A binder for this site on the winged-helix domain-containing protein from Priestia flexa has to satisfy a chemically mixed surface. Alanine, leucine and aromatic side chains offer nonpolar patches on the target's helices, but glutamates, lysines and arginines lie close beside them, and covering a charge without supplying a partner is generally costly. Every structure and outcome described here comes from computation, and none from a binding measurement.

Target sequence: MDELILLKGIYALTRQGVTPSRKRLVEFAEASHTPLSEQQVRHRLEMLEEKGLVMKQKGRGGTKLTRKGYVAAEKLKLSLS

Starting minibinder, 69 residues: DNPRLSRVLSSLILFLDLFGDETTAVKSIRAIAKRYGISTAEVVSRMRKKVPDDPKMQAMLDRIAKRLQ

Co-folded model of the target and the binder:
């Protein structure tokens, strides 16, 4: 599911100390066998925000996981092992 | 030489390192090889070069390379 790939991408990039920009999420999605355009990434990020899993940061801060988002991403990490 | 390919492979390494999903990685390597016009062996070779001192990742890549045969 496209939203789950983006949640994983935000989690992974954040752990590396890298800002989860739309361009980086496009590249992560391609690497995860789920290629998305920048517009598809934007739409999916809005849906994740509506679900309370992510939030937009001002300026060039990119997208941040909420506490709920971190819990969900941790469950995805465990379920894919 | 290809900056997009290099960044995509770095993202794949990150995906593998954190999620360990070797089945998806095999699919991704096939798609990347096709998209960028190189062999799956060449894709794996480039990935190995990005993580020269990571024996856990090299072991994962060994298993993936076997699946690609």
């Amino acid at each position: 599911m496209d939203e789950l790939i983006l949640l994983k991408g935000i989690y992974a990039l954040t752990r590396q100390g890298v800002t989860p920009s739309r361009k980086r999420l496009v590249e992560f999605a391609e690497a995860s066998h789920t290629p998305l355009s920048e517009q598809q990434v934007r739409h999916r990020l809005e849906m994740l925000e509506e679900k309370g899993l992510v939030m937009k940061q001002k300026g060039r801060g990119g997208t941040k996981l909420t506490r709920k988002g971190y819990v969900a991403a941790e469950k995805l990490k465990l379920s894919l092992s | 030489d290809n900056p997009r390919l290099s960044r995509v492979l770095s993202s794949l390494i990150l995906f593998l390192d954190l999620f360990g999903d070797e089945t998806t990685a095999v699919k991704s390597i096939r798609a990347i090889a096709k998209r960028y016009g190189i062999s799956t062996a060449e894709v794996v070779s480039r990935m190995r070069k990005k993580v020269p001192d990571d024996p856990k990742m090299q072991a994962m890549l060994d298993r993936i390379a076997k699946r690609l045969q």

The binder engages the target with its first two helices. Each trial mutates the current lead, initially the starting design, and is compared with it.

The first trial, R4P, is predicted to be strongly deleterious. In helix 1, binder R4 rests against target E27 and forms a salt bridge with target E30, whereas the proline variant has no reliable placement on the target. Proline removes the charge and a backbone hydrogen-bond donor, and either loss could matter.

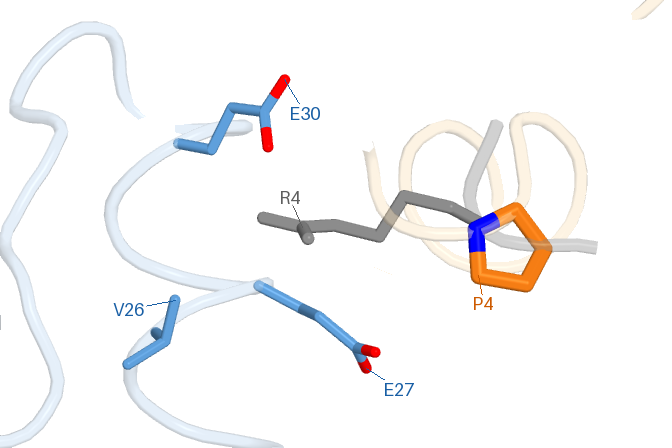
R4P superposed on the lead's pose near target V26, E27 and E30, with the old side chain gray, the new one orange and target residues blue. The close-ups each come from a single predicted structure, whose polar contacts are dashed; some don't hold up in repeat predictions, and the text doesn't count them.

With R7K, the modelled interface deteriorates sharply. Binder R7, also in helix 1, lies against target E27 and pairs with its charge. Lysine is equally positive, yet the complex can no longer be modelled with confidence, suggesting that arginine's reach or broad guanidinium group matters here.

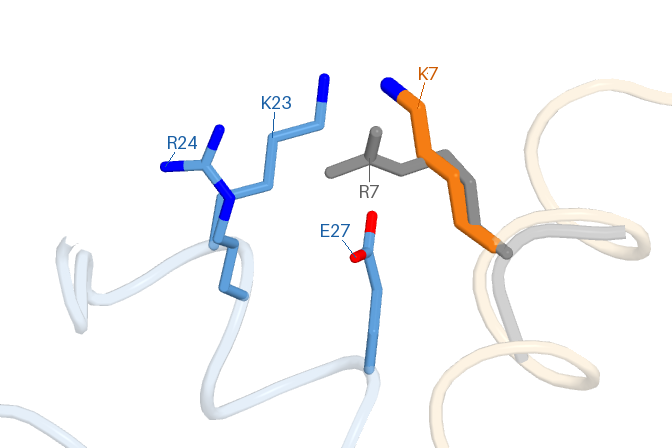
R7K with target K23, R24 and E27.

L18I is predicted to be beneficial and is carried forward. Leucine at this helix 1 position packs against target A12 and R15. Isoleucine keeps both and adds target Y11, so branching nearer the backbone may fit this patch more closely.

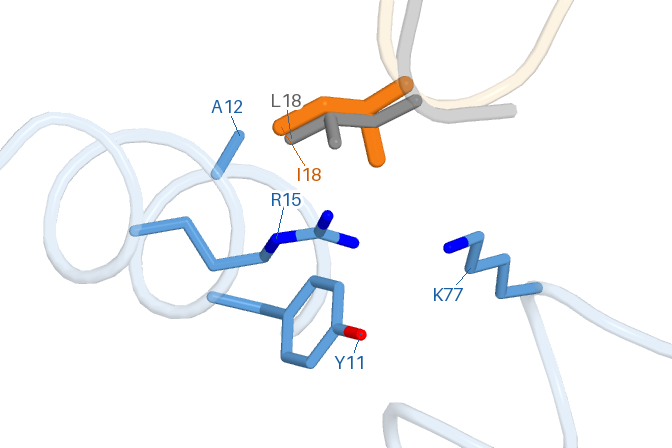
L18I with target Y11, A12, R15 and K77.

R35K, in helix 2, is superior by the score and joins the current lead. The arginine both packs against target E30 and forms a salt bridge with it, while the lysine keeps just the salt bridge. Either base can evidently serve that glutamate in the model, but the contacts do not explain the gain.

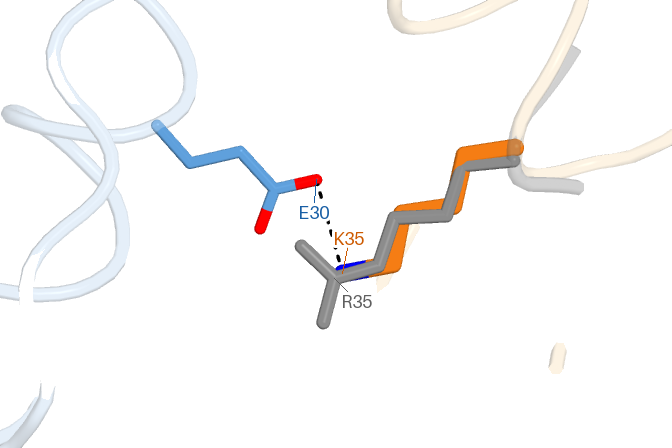
R35K with target E30.

L14R is expected to reduce affinity greatly. Binder L14, in helix 1, touches target A12, L13 and Q16. Arginine retains these contacts and adds a hydrogen bond to Q16, but binder S11 loses its contact with target F28. The new bond probably cannot repay the cost of fitting a longer, charged side chain into a largely nonpolar spot.

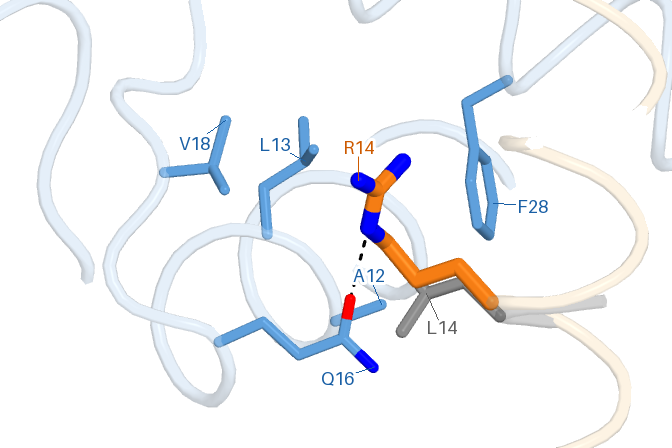
L14R with target A12, L13, Q16, V18 and F28.

Y36N proves far inferior by the score. From helix 2, the binder's tyrosine hydrogen-bonds to target E30, and with asparagine no dependable binding pose emerges. Asparagine can donate hydrogen bonds too, but it is probably too short to deliver one from this position.

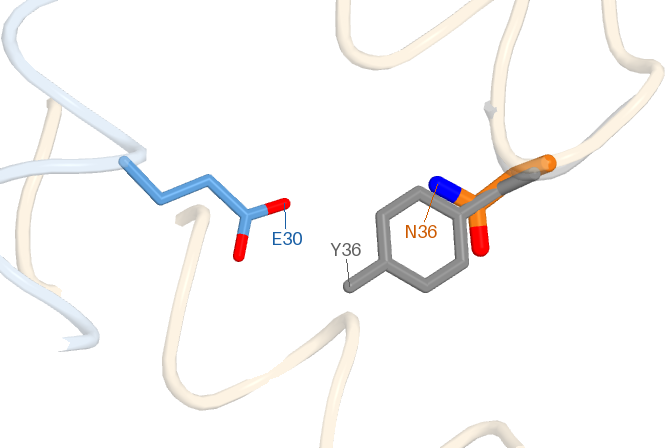
Y36N superposed on the lead's pose beside target E30.

The modelled interface deteriorates severely with L12W. Binder L12 sits in helix 1 against the small side chain of target A31. The tryptophan variant's position is uncertain, leaving no new contacts to interpret, though an indole ring may simply be a poor fit where leucine sits.

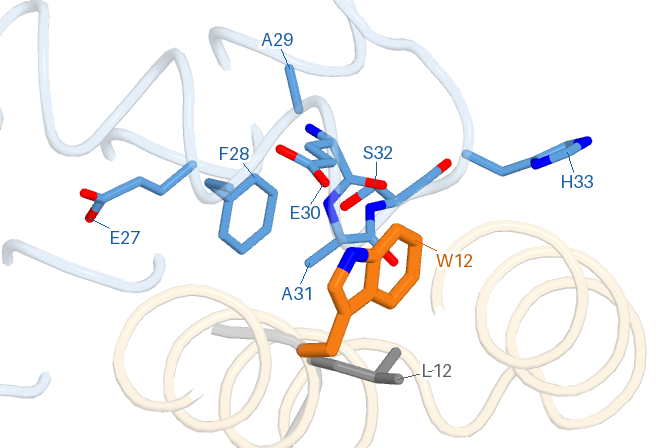
L12W superposed on the lead's pose alongside target residues E27 through H33.

F15Q is predicted to be neutral, and the current lead keeps its phenylalanine. That helix 1 side chain packs against target F28 and S32. Glutamine touches both and also hydrogen-bonds to S32, perhaps offsetting the lost nonpolar surface. An aromatic ring seems dispensable here.

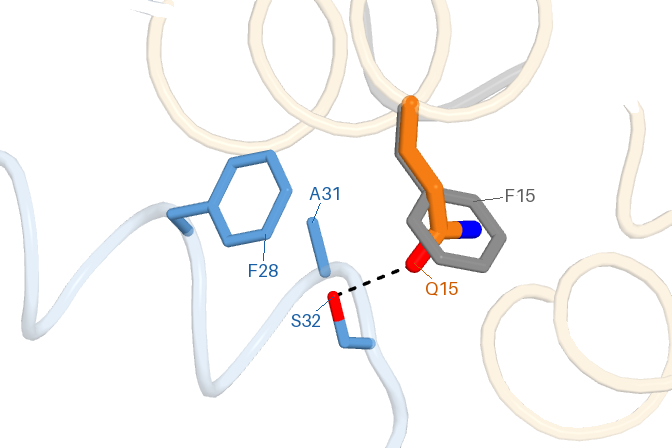
F15Q with target F28, A31 and S32.

The combination L12M/K27L/Y36M is predicted to be highly deleterious. In the current lead, binder L12 contacts target A31, binder K27 in helix 2 contacts target H33, and binder Y36 hydrogen-bonds to target E30. The variant cannot be placed with any assurance. Methionine cannot replace the tyrosine hydroxyl, but the trial does not separate that loss from the other changes.

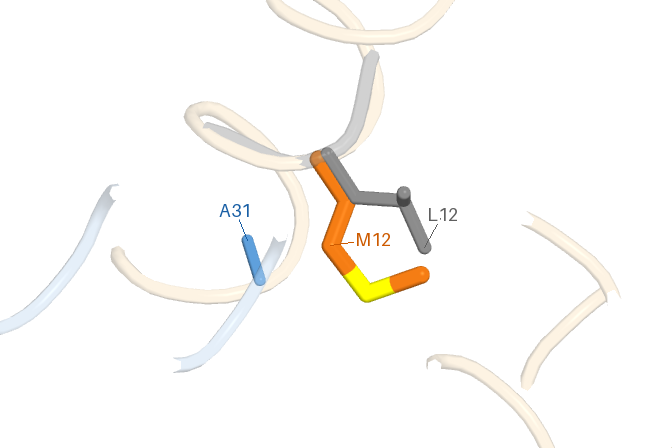
L12M, from the combined variant, superposed on the lead's pose beside target A31.

K35L is expected to reduce affinity substantially. It removes the salt bridge between binder K35 and target E30, and the predicted pose becomes unreliable. Since arginine and lysine both support the complex and leucine does not, positive charge is the likely requirement.

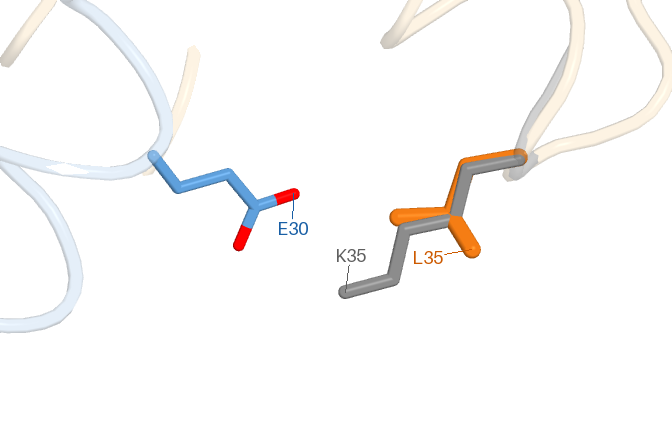
K35L superposed on the lead's pose beside target E30.

By the score, S11P/I18L/K35R is much inferior. Binder S11 had touched target F28, binder I18 had covered target Y11, A12 and R15, and binder K35 had paired with target E30. The variant yields no trustworthy arrangement. Two mutations restore starting residues that were compatible with a modelled complex, which makes proline in the middle of helix 1 the natural suspect, although it is not tested alone.

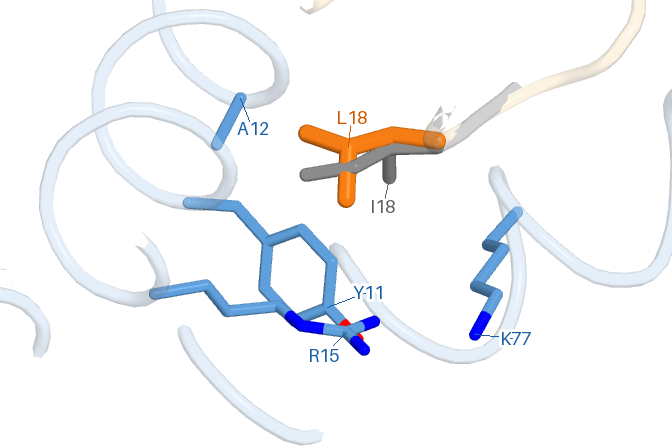
I18L, from the combined variant, superposed on the lead's pose near target Y11, A12, R15 and K77.

With S11M the modelled interface improves, and the variant becomes the current lead. The binder's serine reaches only target F28, while methionine extends across target L13, R24, E27 and F28. Its flexible, nonpolar chain apparently fills space that serine leaves open, meeting the hydrophobic residues and plausibly the carbon stems of the charged ones.

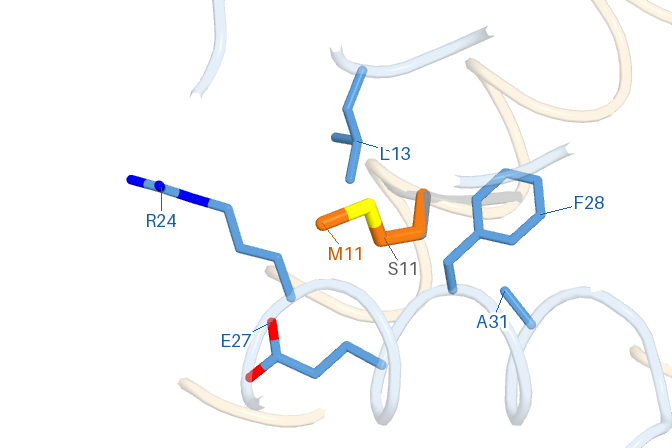
S11M with target L13, R24, E27, F28 and A31.

L12E is predicted to be severely deleterious. Binder L12 packs against target A31, and glutamate in its place leaves the docking unresolved. An alanine methyl offers nothing to a carboxylate. Together with the tryptophan result, this suggests that the position needs both leucine's shape and its nonpolar character.

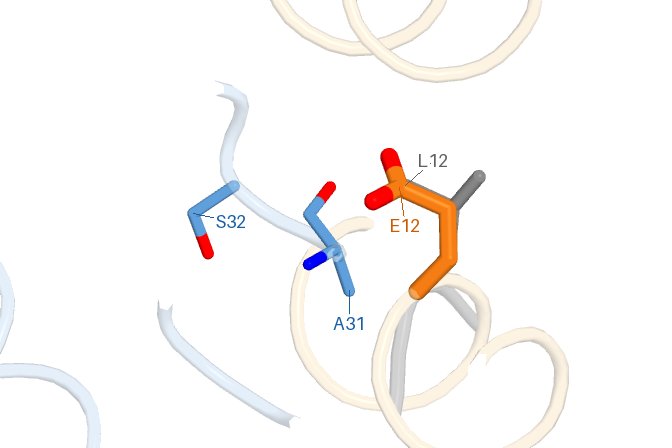
L12E superposed on the lead's pose near target A31 and S32.

A large reduction in affinity is expected from V8K. Binder V8, in helix 1, nestles against target E27, E30 and A31, and the lysine variant finds no convincing pose. Nearby glutamates might seem to invite a base, but this position probably calls for compact packing that a long, charged side chain cannot provide.

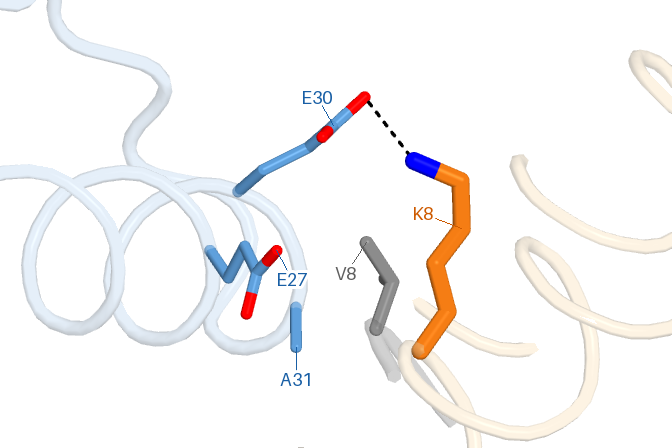
V8K with target E27, E30 and A31.

The modelled interface deteriorates markedly under L12Q/I18L/T24Q. Binder Q12 only grazes target A31, where leucine packed against it, and binder F15 loses contact with target S32. Meanwhile, binder L18 keeps the isoleucine's contacts and adds target K77, and binder Q24 in helix 2 keeps the threonine's contact with target S32 and gains a hydrogen bond to its backbone. The looser fit at position 12 agrees with the earlier results there, but no single mutation can be assigned the blame.

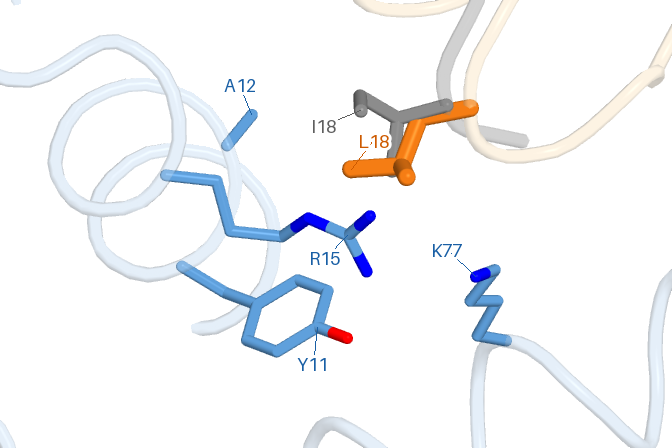
I18L, from the combined variant, with target Y11, A12, R15 and K77.

L14F is inferior by the score. Phenylalanine still touches target L13 and Q16 but gives up the leucine's contact with target A12. Both replacements tried at binder position 14 are larger than leucine and fare worse, so fit seems to matter as well as hydrophobicity.

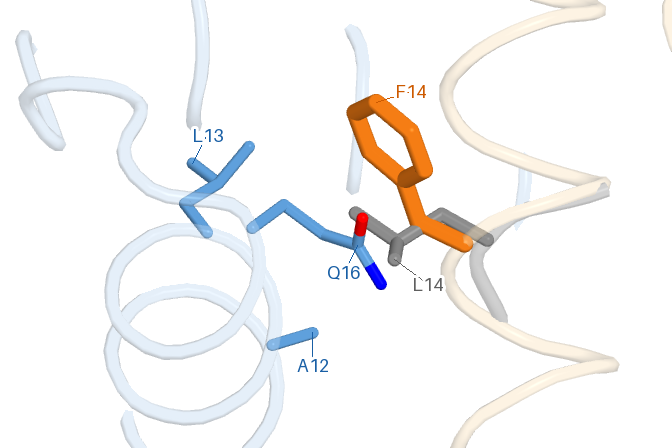
L14F with target A12, L13 and Q16.

F15L/I18E/K27Y is expected to enhance affinity, and all three mutations are retained. Binder L15 keeps the phenylalanine's contact with target F28 but not with S32, and binder Y27 lies against target H33 as the lysine did. Binder E18 preserves the isoleucine's packing on target Y11, A12 and R15 while adding salt bridges to target R15 and K77. That charge pairing is an attractive explanation, though the mutations are only assessed together.

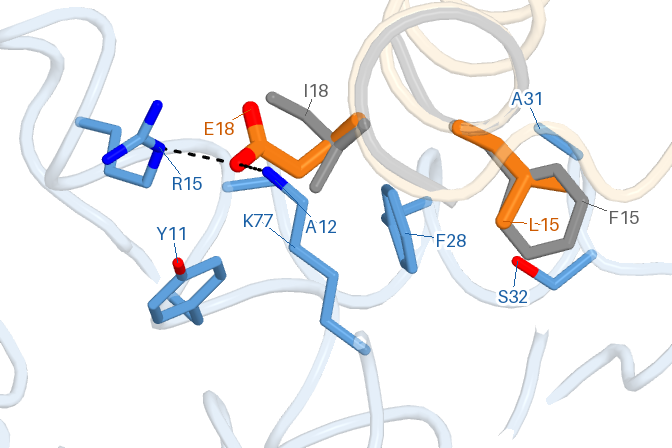
I18E and F15L with target Y11, A12, R15, F28, A31, S32 and K77.

This last variant is the best design overall. It differs from the start by S11M/F15L/L18E/K27Y/R35K, is far superior to it by the score, and has a confidently predicted interface.

Final sequence: DNPRLSRVLSMLILLLDEFGDETTAVYSIRAIAKKYGISTAEVVSRMRKKVPDDPKMQAMLDRIAKRLQ

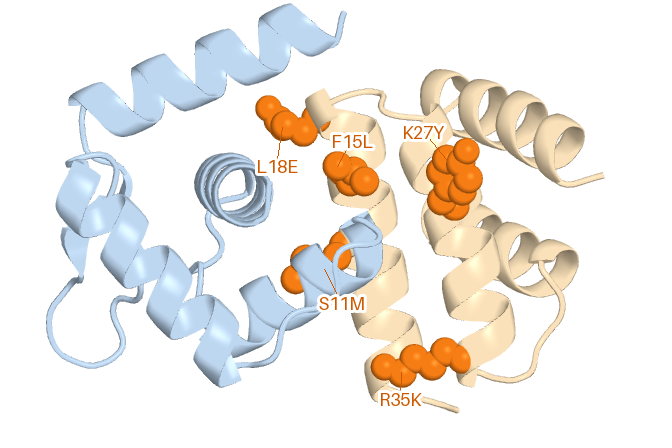
The whole final complex, with the target pale blue, the binder pale orange and side chains that differ from the start as orange spheres.

For this target, the predictions favor closely fitted nonpolar side chains with complementary polar groups around them. On the binder, that means a compact V8 against target E27, E30 and A31, a long, flexible M11 reaching target L13 and F28, and L14 against target A12, L13 and Q16. Leucine is also favored at binder position 12, although its contact with target A31 is not evident in the final model. Binder position 15 appears more forgiving, accommodating phenylalanine, glutamine or, in combination, leucine against target F28.

The acidic patch of target E27 and E30 is best served in these models by binder R4 and R7, a base at position 35, preferably lysine, and the hydroxyl of Y36. Across the site, binder position 18 packs against target Y11 and A12, and glutamate there can also pair with target R15 and K77. Binder F19, against target K8, Y11, K77 and L80, and binder S28, hydrogen-bonded to the backbone of target A31 and H33, persist from start to finish but are untested.

The predictions argue against proline in helix 1, against charge or extra bulk at binder positions 8, 12 and 14, and against shortening or neutralizing the partners of the target's glutamates without checking each case. Even lysine for arginine, which is favored at binder position 35, is strongly disfavored at position 7.